A binder for the small ribosomal subunit protein uS10 faces a mixed surface: nonpolar side chains from a helix and the neighbouring strands lie among acidic groups and exposed backbone. It has to cover the first while finding suitable partners for the rest. Here the binder is a nanobody, and each chain is numbered sequentially rather than by an antibody scheme. All the complexes are models, so every contact and binding outcome is a prediction, not a measurement.

Target: MAGQKIRIRLKAYDHEAIDASARKIVETVTRTGARVVGPVPLPTEKNVYCVIRSPHKYKDSREHFEMRTHKRLIDILDPTPKTVDALMRIDLPASVDVNIQ

Starting nanobody: QVQLQESGGGLVQAGGSLRLSCAASGTSSRIRLSGWYRQAPGKERELVAGIFSNGTTYYADSVKSRFTISRDNAKNTVYLQMNSLKPEDTAVYYCAALAEGDSLRIYWGQGTQVTVSS

Predicted structure:
């Protein structure tokens, strides 16, 4: 199984949550003997939303707010079956979106 | 929510073969990692095989070369082909999936019994 890699992409609005989740993944994987590269921050995504603040306000009273999507990349090198079992049992908060490739 | 249903278990003689199936329903596009676990009486549930969305597979040493995990994306079904079965393979086999529902967590099937007689 030499040369295999698992790539994990994390996304979250809460930078503390994403960093805690990334650390949990790294610590979990490292205990199984796999090597880890990262977490690497990727460019933050910014989205601006326009909403009407209150039904009793005039229609021209709008507010804008922004949502920043923080991103992290983690590469796991030469994962073992123990690494896979550890990943299967991981529990991460709903606020962190996880893509495993 | 992801719902998993196993099938294909049963009684088989040592040296025989079985194929387990795990059909996923609900939001199966959120499955990040699928696997088969087994639990023999009095023992902890252990990973037997796993498969990632990119098709990469992993096996416990005790089943390597005898078991093959595969996936049919069109049917949202994961298979475990078990060859050269031994009595120590006797266990309840569980399908598992790491999936994003309201959090990223493991989801379990109800299990299917595999009994290998000598």
């Amino acid at each position: 199984m030499a040369g295999q890699k698992i790539r994990i992409r994390l996304k979250a609005y809460d930078h503390e949550a994403i960093d805690a989740s990334a650390r949990k993944i790294v610590e979990t994987v490292t205990r199984t003997g796999a090597r880890v590269v990262g977490p690497v921050p990727l460019p933050t995504e910014k989205n601006v939303y326009c909403v009407i603040r209150s039904p009793h306000k005039y229609k021209d009273s709008r507010e804008h707010f922004e949502m920043r999507t923080h991103k992290r990349l983690i590469d796991i090198l030469d994962p073992t079956p123990k690494t896979v079992d550890a990943l299967m049992r991981i529990d991460l908060p709903a606020s962190v979106d996880v893509n495993i490739q | 929510q992801v719902q998993l249903q196993e099938s294909g278990g049963g009684l088989v003689q040592a040296g025989g073969s079985l194929r387990l199936s795990c059909a996923a329903s609900g939001t199966s596009s959120r499955i990040r990692l699928s696997g088969w676990y087994r639990q023999a009486p009095g023992k902890e549930r252990e990973l037997v095989a796993g498969i990632f969305s990119n098709g990469t597979t992993y096996y416990a040493d005790s089943v390597k070369s005898r078991f093959t995990i595969s996936r049919d994306n069109a049917k949202n079904t994961v298979y475990l082909q078990m060859n050269s079965l031994k009595p120590e393979d006797t266990a309840v086999y569980y399908c598992a999936a790491l999936a994003e529902g309201d959090s990223l967590r493991i989801y379990w099937g109800q299990g299917t019994q595999v009994t290998v007689s000598s």

At the outset, binder L33, Y37, L47, L98 and I106 gather around the target helix bearing V84, D85 and M88. Binder R32, S53 and E100 hydrogen-bond to the strand backbone at target V98 and I100.

The first mutant combines L104K and I106R in CDR3, and it ranks lower than the start. Binder L104 had rested against target L92 and V98, and I106 against M88. The model finds no reliable pose, plausibly because both edits bring charge to nonpolar partners.

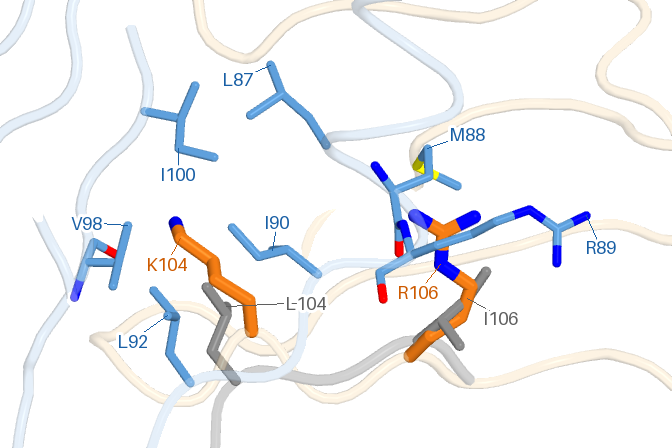
L104K and I106R laid onto the earlier pose near target M88, L92 and V98, with old side chains gray, new ones orange and target residues blue. Here and below, any dashes link polar atoms that lie close in one sampled model; a bond that most other predictions lack is treated as absent in the text.

With R32Y and S34W in CDR1, the model makes binding far less likely. Binder R32 had bonded to the backbone of target V98 and leaned on I100, while S34 only grazed M88. Two aromatic rings may overcrowd the loop, but there is no dependable pose to check.

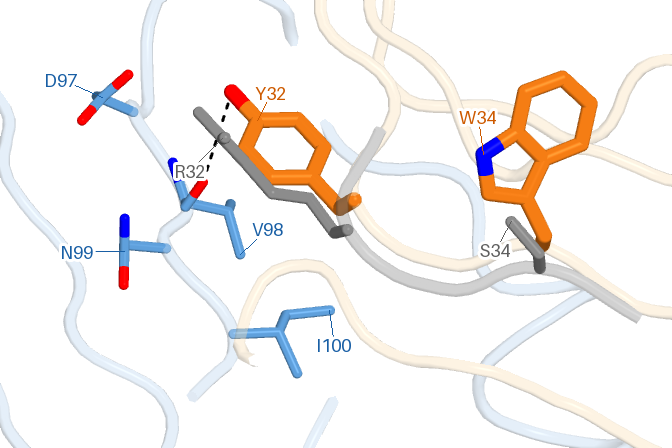
R32Y and S34W near target V98 and I100.

Pairing L33D with I106P is predicted to impair binding severely. Both original side chains touch target M88, and L33 also covers V84. The placement becomes uncertain, as might be expected from putting a carboxylate against a greasy helix face and a proline into CDR3.

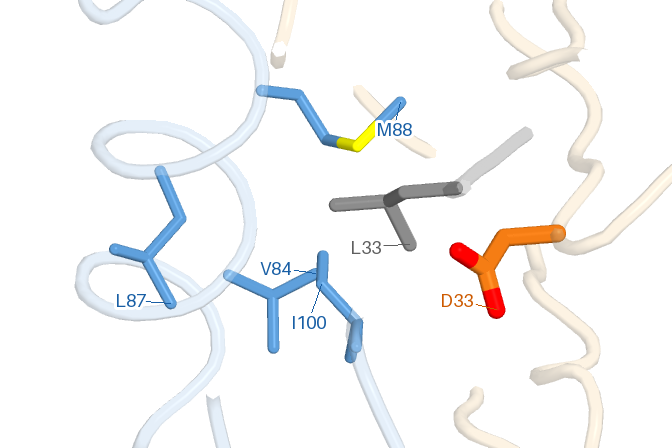
L33D beside target V84 and M88.

R32F and G35T together strengthen the modelled interaction. Binder F32 gives up arginine's backbone hydrogen bond and lies against target I8, N99 and I100, while T35 packs against the M88 that glycine scarcely reached. CDR3 also gains hydrogen bonds to the strand, and binder E100 no longer sits close to the like charge of target D97. Better nonpolar coverage may contribute, though neither edit can take sole credit. This becomes the best design so far.

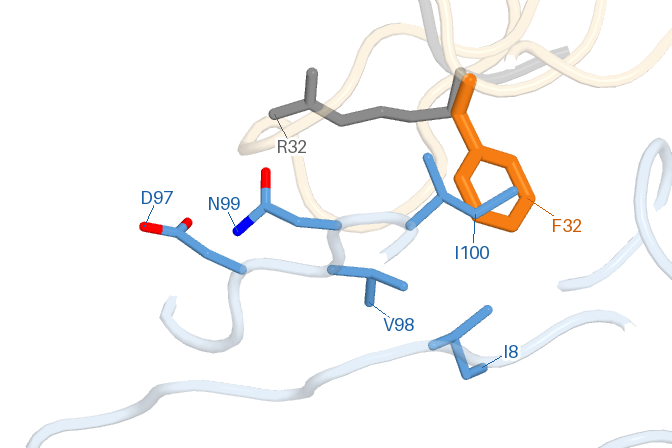
R32F beside target I8, N99 and I100.

On that background, T35S with F52R ranks much lower. Binder S35 still meets target M88, but CDR2's F52 had covered I6, V84, L87 and I100, and arginine keeps only I6, bonding instead to the backbone of K5 and Q101. The pose shifts, and the new polar contacts apparently do not compensate.

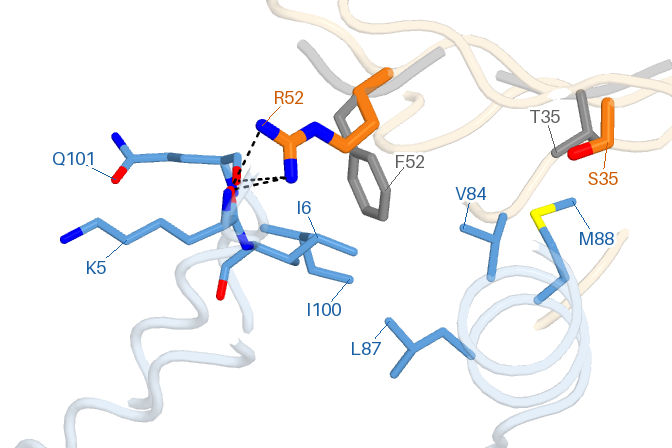
F52R and T35S among target K5, I6, V84, M88 and Q101.

Under F32K and L104S, the modelled interaction gets far weaker, and no convincing pose remains. Binder F32 had covered the strands, and L104 had nestled against target I90, L92 and V98. A charged chain and a small hydroxyl group are probably poor substitutes on these nonpolar surfaces.

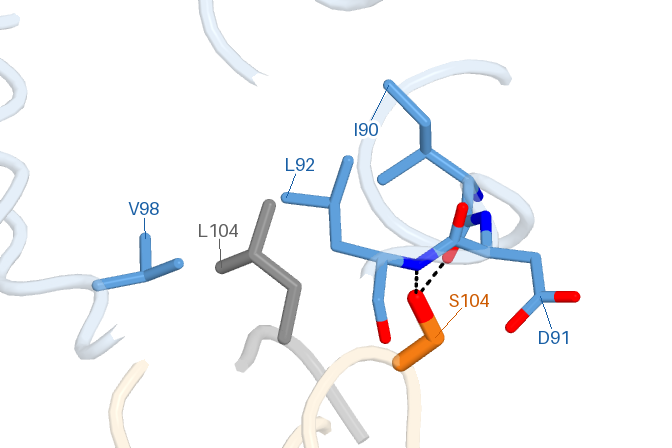
L104S near target I90, L92 and V98.

The CDR3 mutant carrying L98S and G101P is much less likely to bind, by the model, which cannot place it securely. Binder L98 had packed against target M88, and the G101 backbone had bonded to V98 and N99. Serine offers less nonpolar surface, and proline lacks a backbone NH and restricts the loop, so either could be responsible.

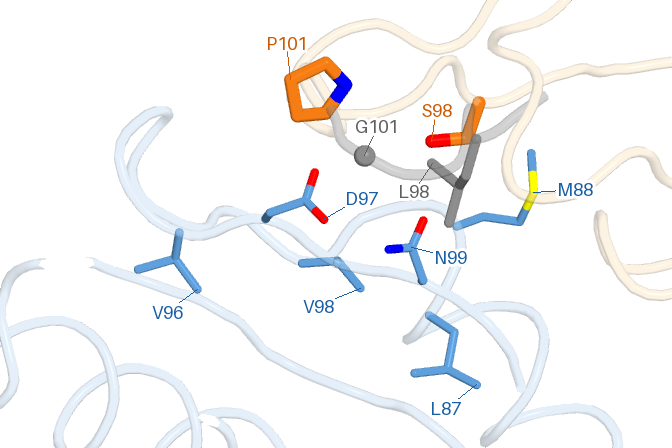
L98S and G101P near target M88, V98 and N99.

A97G with I106F also falls far down the ranking. Binder A97 had just brushed target M88, while I106 sat against it. Without a trustworthy pose the cause is unclear, but a looser loop base or an ill-fitting ring could contribute.

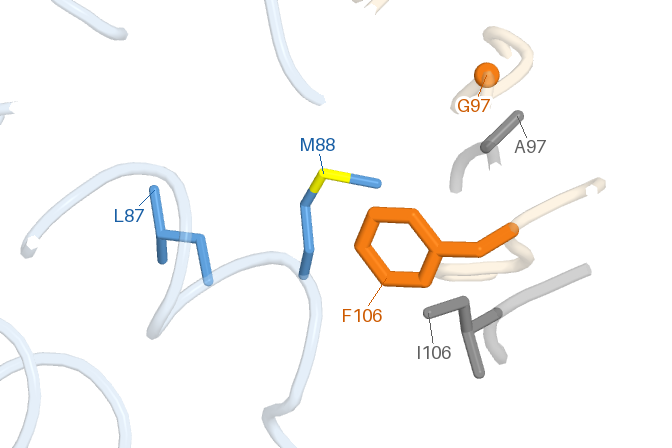
I106F and A97G near target L87 and M88.

In CDR2, F52L and Y58W are predicted to improve binding. Binder L52 leaves the nonpolar patch that phenylalanine covered and touches target Q101. W58 keeps tyrosine's contacts with target P79 and V84, adds Q4 and I6, and hydrogen-bonds to Q4 and the P79 backbone. The larger ring appears to take over part of the vacated patch. Although binder E100 is again close to target D97, this is now the best design so far.

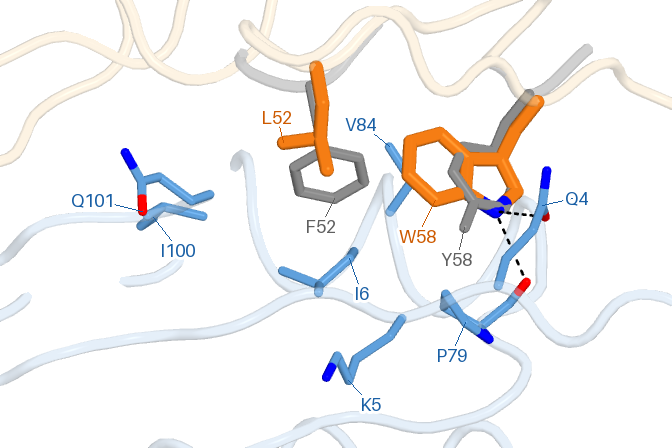
Y58W and F52L among target Q4, I6, P79, V84 and Q101.

Adding A97I and E100Y weakens the modelled interaction. Binder I97 makes hardly more of target M88 than alanine did. Y100 removes the like-charge pairing, bonds to the backbone of target V96 and lies against D97 and V98, while binder L104 loses target I100. These mostly favorable-looking contacts do not readily explain the decline.

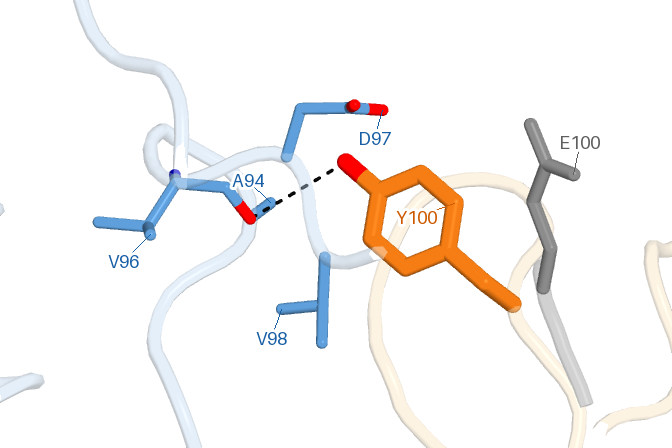
E100Y beside target V96, D97 and V98.

D102G alone leaves the ranking about where it was. Binder D102 only skims target A94, and glycine is similarly peripheral, which suggests that this side chain matters little. Neighbouring S103 gains hydrogen bonds to the backbone of target P93 and V96 without evident benefit, and the edit is not kept.

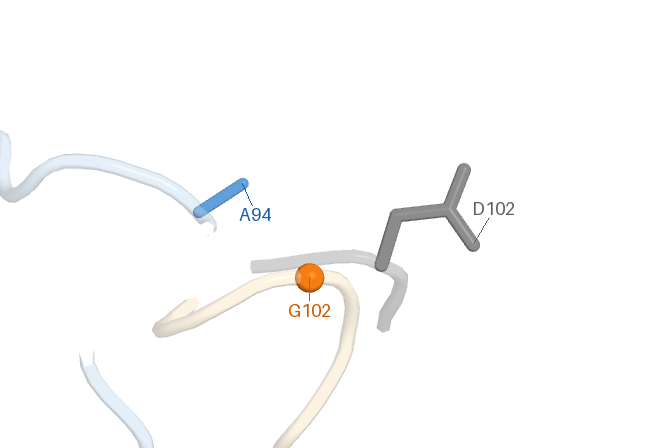
D102G near target A94.

The single reversion W58Y is predicted to impair binding. Tyrosine retains target P79 and V84 but loses Q4, I6 and the hydrogen bonds that tryptophan made. Because nothing else is edited, this supports a contribution from W58 itself, at least alongside binder L52.

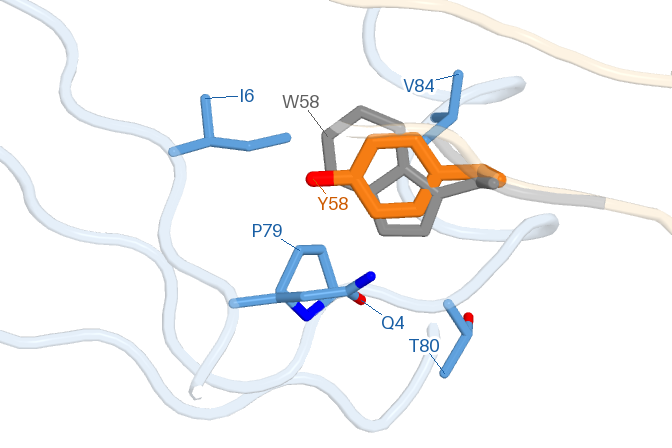
W58Y among target Q4, I6, P79 and V84.

L33F, also made alone, ranks far lower and leaves the pose unresolved. Leucine had fitted against target V84 and M88. Phenylalanine is nonpolar too, so the likely problem is its size and flat shape.

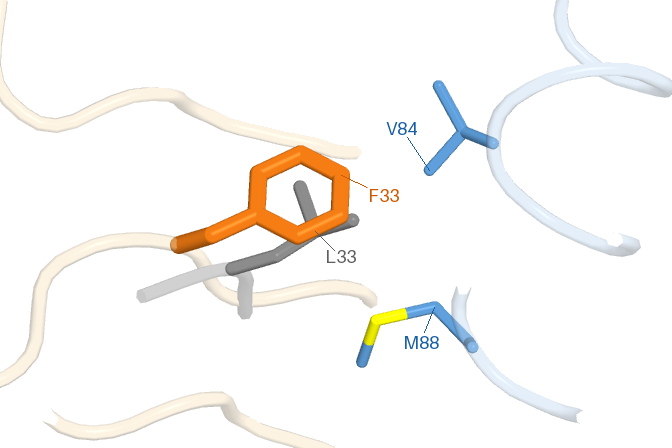
L33F beside target V84 and M88.

With L104F and I106Y, binding becomes much less likely in the model. In the best design so far, binder L104 touches target V98 and I100, and I106 touches M88. The aromatic pair yields no credible pose, hinting that this part of CDR3 suits branched aliphatic chains better than rings.

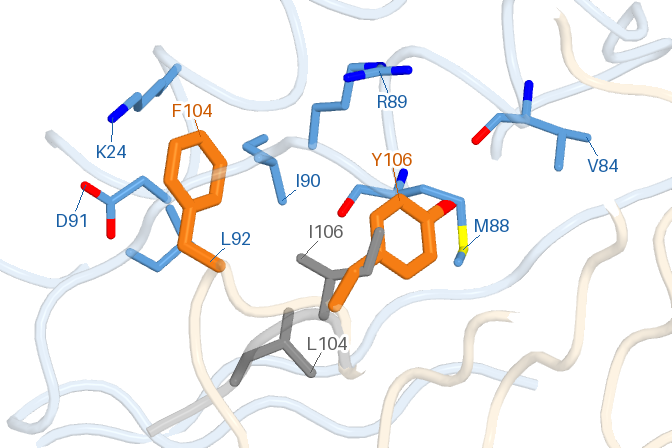
L104F and I106Y laid onto the earlier pose near target M88, I90 and L92.

Restoring two starting residues through F32R and W58Y greatly weakens the modelled interaction. Binder F32 had lain along target V98, N99 and I100, and W58 had spanned Q4, I6, P79 and V84, but the mutant has no well-defined position. The drop exceeds that of W58Y alone, suggesting that F32 also matters in this background.

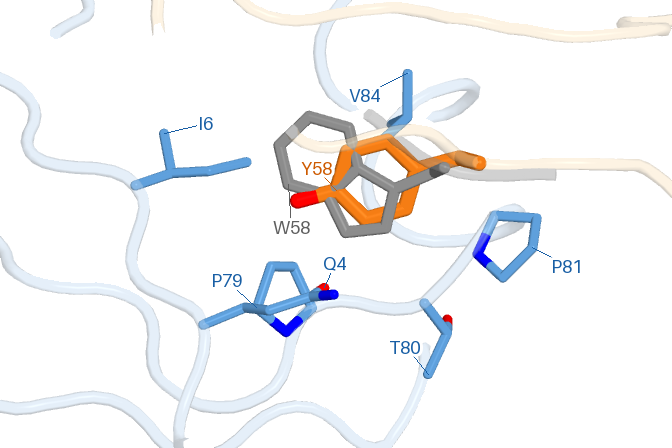
W58Y near target Q4, I6, P79 and V84.

The mutant with only E100Q ranks higher. Glutamate had placed its negative charge near target D97, whereas the similarly sized, neutral glutamine rests against D97 and bonds to the backbone of V96 and V98. Relief of repulsion and a good polar fit probably both help, since the earlier tyrosine mutant also removed the charge without a gain. Q100 is carried forward.

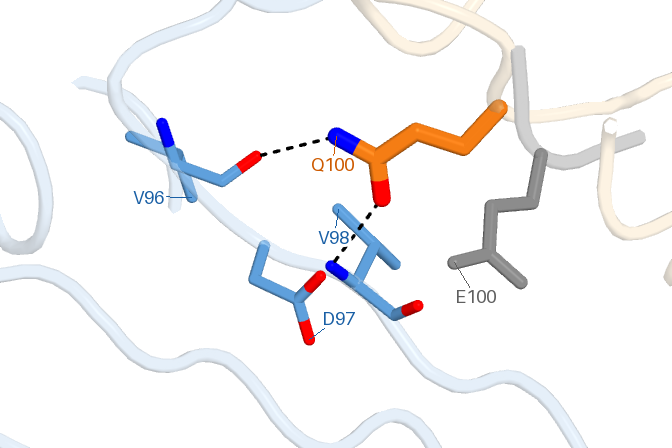
E100Q beside target V96, D97 and V98.

F32I with Q100W is predicted to impair binding sharply. Binder I32 holds only target I100, giving up V98 and N99. W100 keeps the backbone bond to target V96 but trades the one to V98 for packing, and binder W58 loses its bond to P79. Reduced strand coverage and added bulk may share the blame.

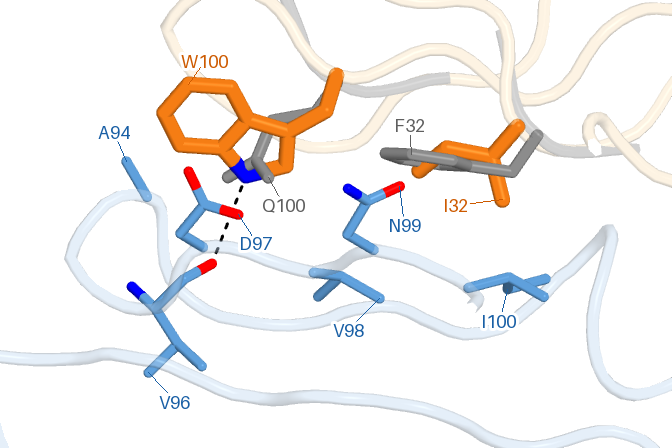
Q100W and F32I along target V96, D97, V98, N99 and I100.

The best design overall carries R32F, G35T, F52L, Y58W and E100Q. It ranks far above the start and has a confidently predicted interface, in which binder R30 also forms a salt bridge with target D97.

Final nanobody: QVQLQESGGGLVQAGGSLRLSCAASGTSSRIFLSTWYRQAPGKERELVAGILSNGTTWYADSVKSRFTISRDNAKNTVYLQMNSLKPEDTAVYYCAALAQGDSLRIYWGQGTQVTVSS

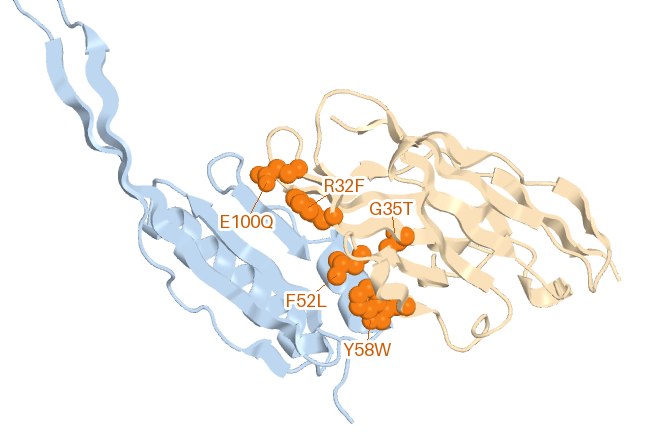
The final complex, with the target pale blue, the binder pale orange and the side chains that differ from the start shown as orange spheres.

The predictions favor a binder that covers target V84 and M88 with modestly sized side chains: leucine at binder positions 33 and 98, threonine at 35 and isoleucine at 106, with Y37 hydrogen-bonding to target D85. Along the target strand, they favor phenylalanine at binder 32, leucine at 104 against L92 and V98, and a neutral amide at 100 that can bond to the backbone. Tryptophan at binder 58, accompanied by leucine at 52, suits the patch formed by target Q4, I6, P79 and V84.

The models argue against an acid beside target D97, charges on the nonpolar patches, prolines in CDR3, and aromatic rings at binder 33, 100, 104 or 106. Most of these warnings come from paired edits, so the firmest predicted preferences are the three tested alone: leucine over phenylalanine at 33, tryptophan over tyrosine at 58, and glutamine over glutamate at 100.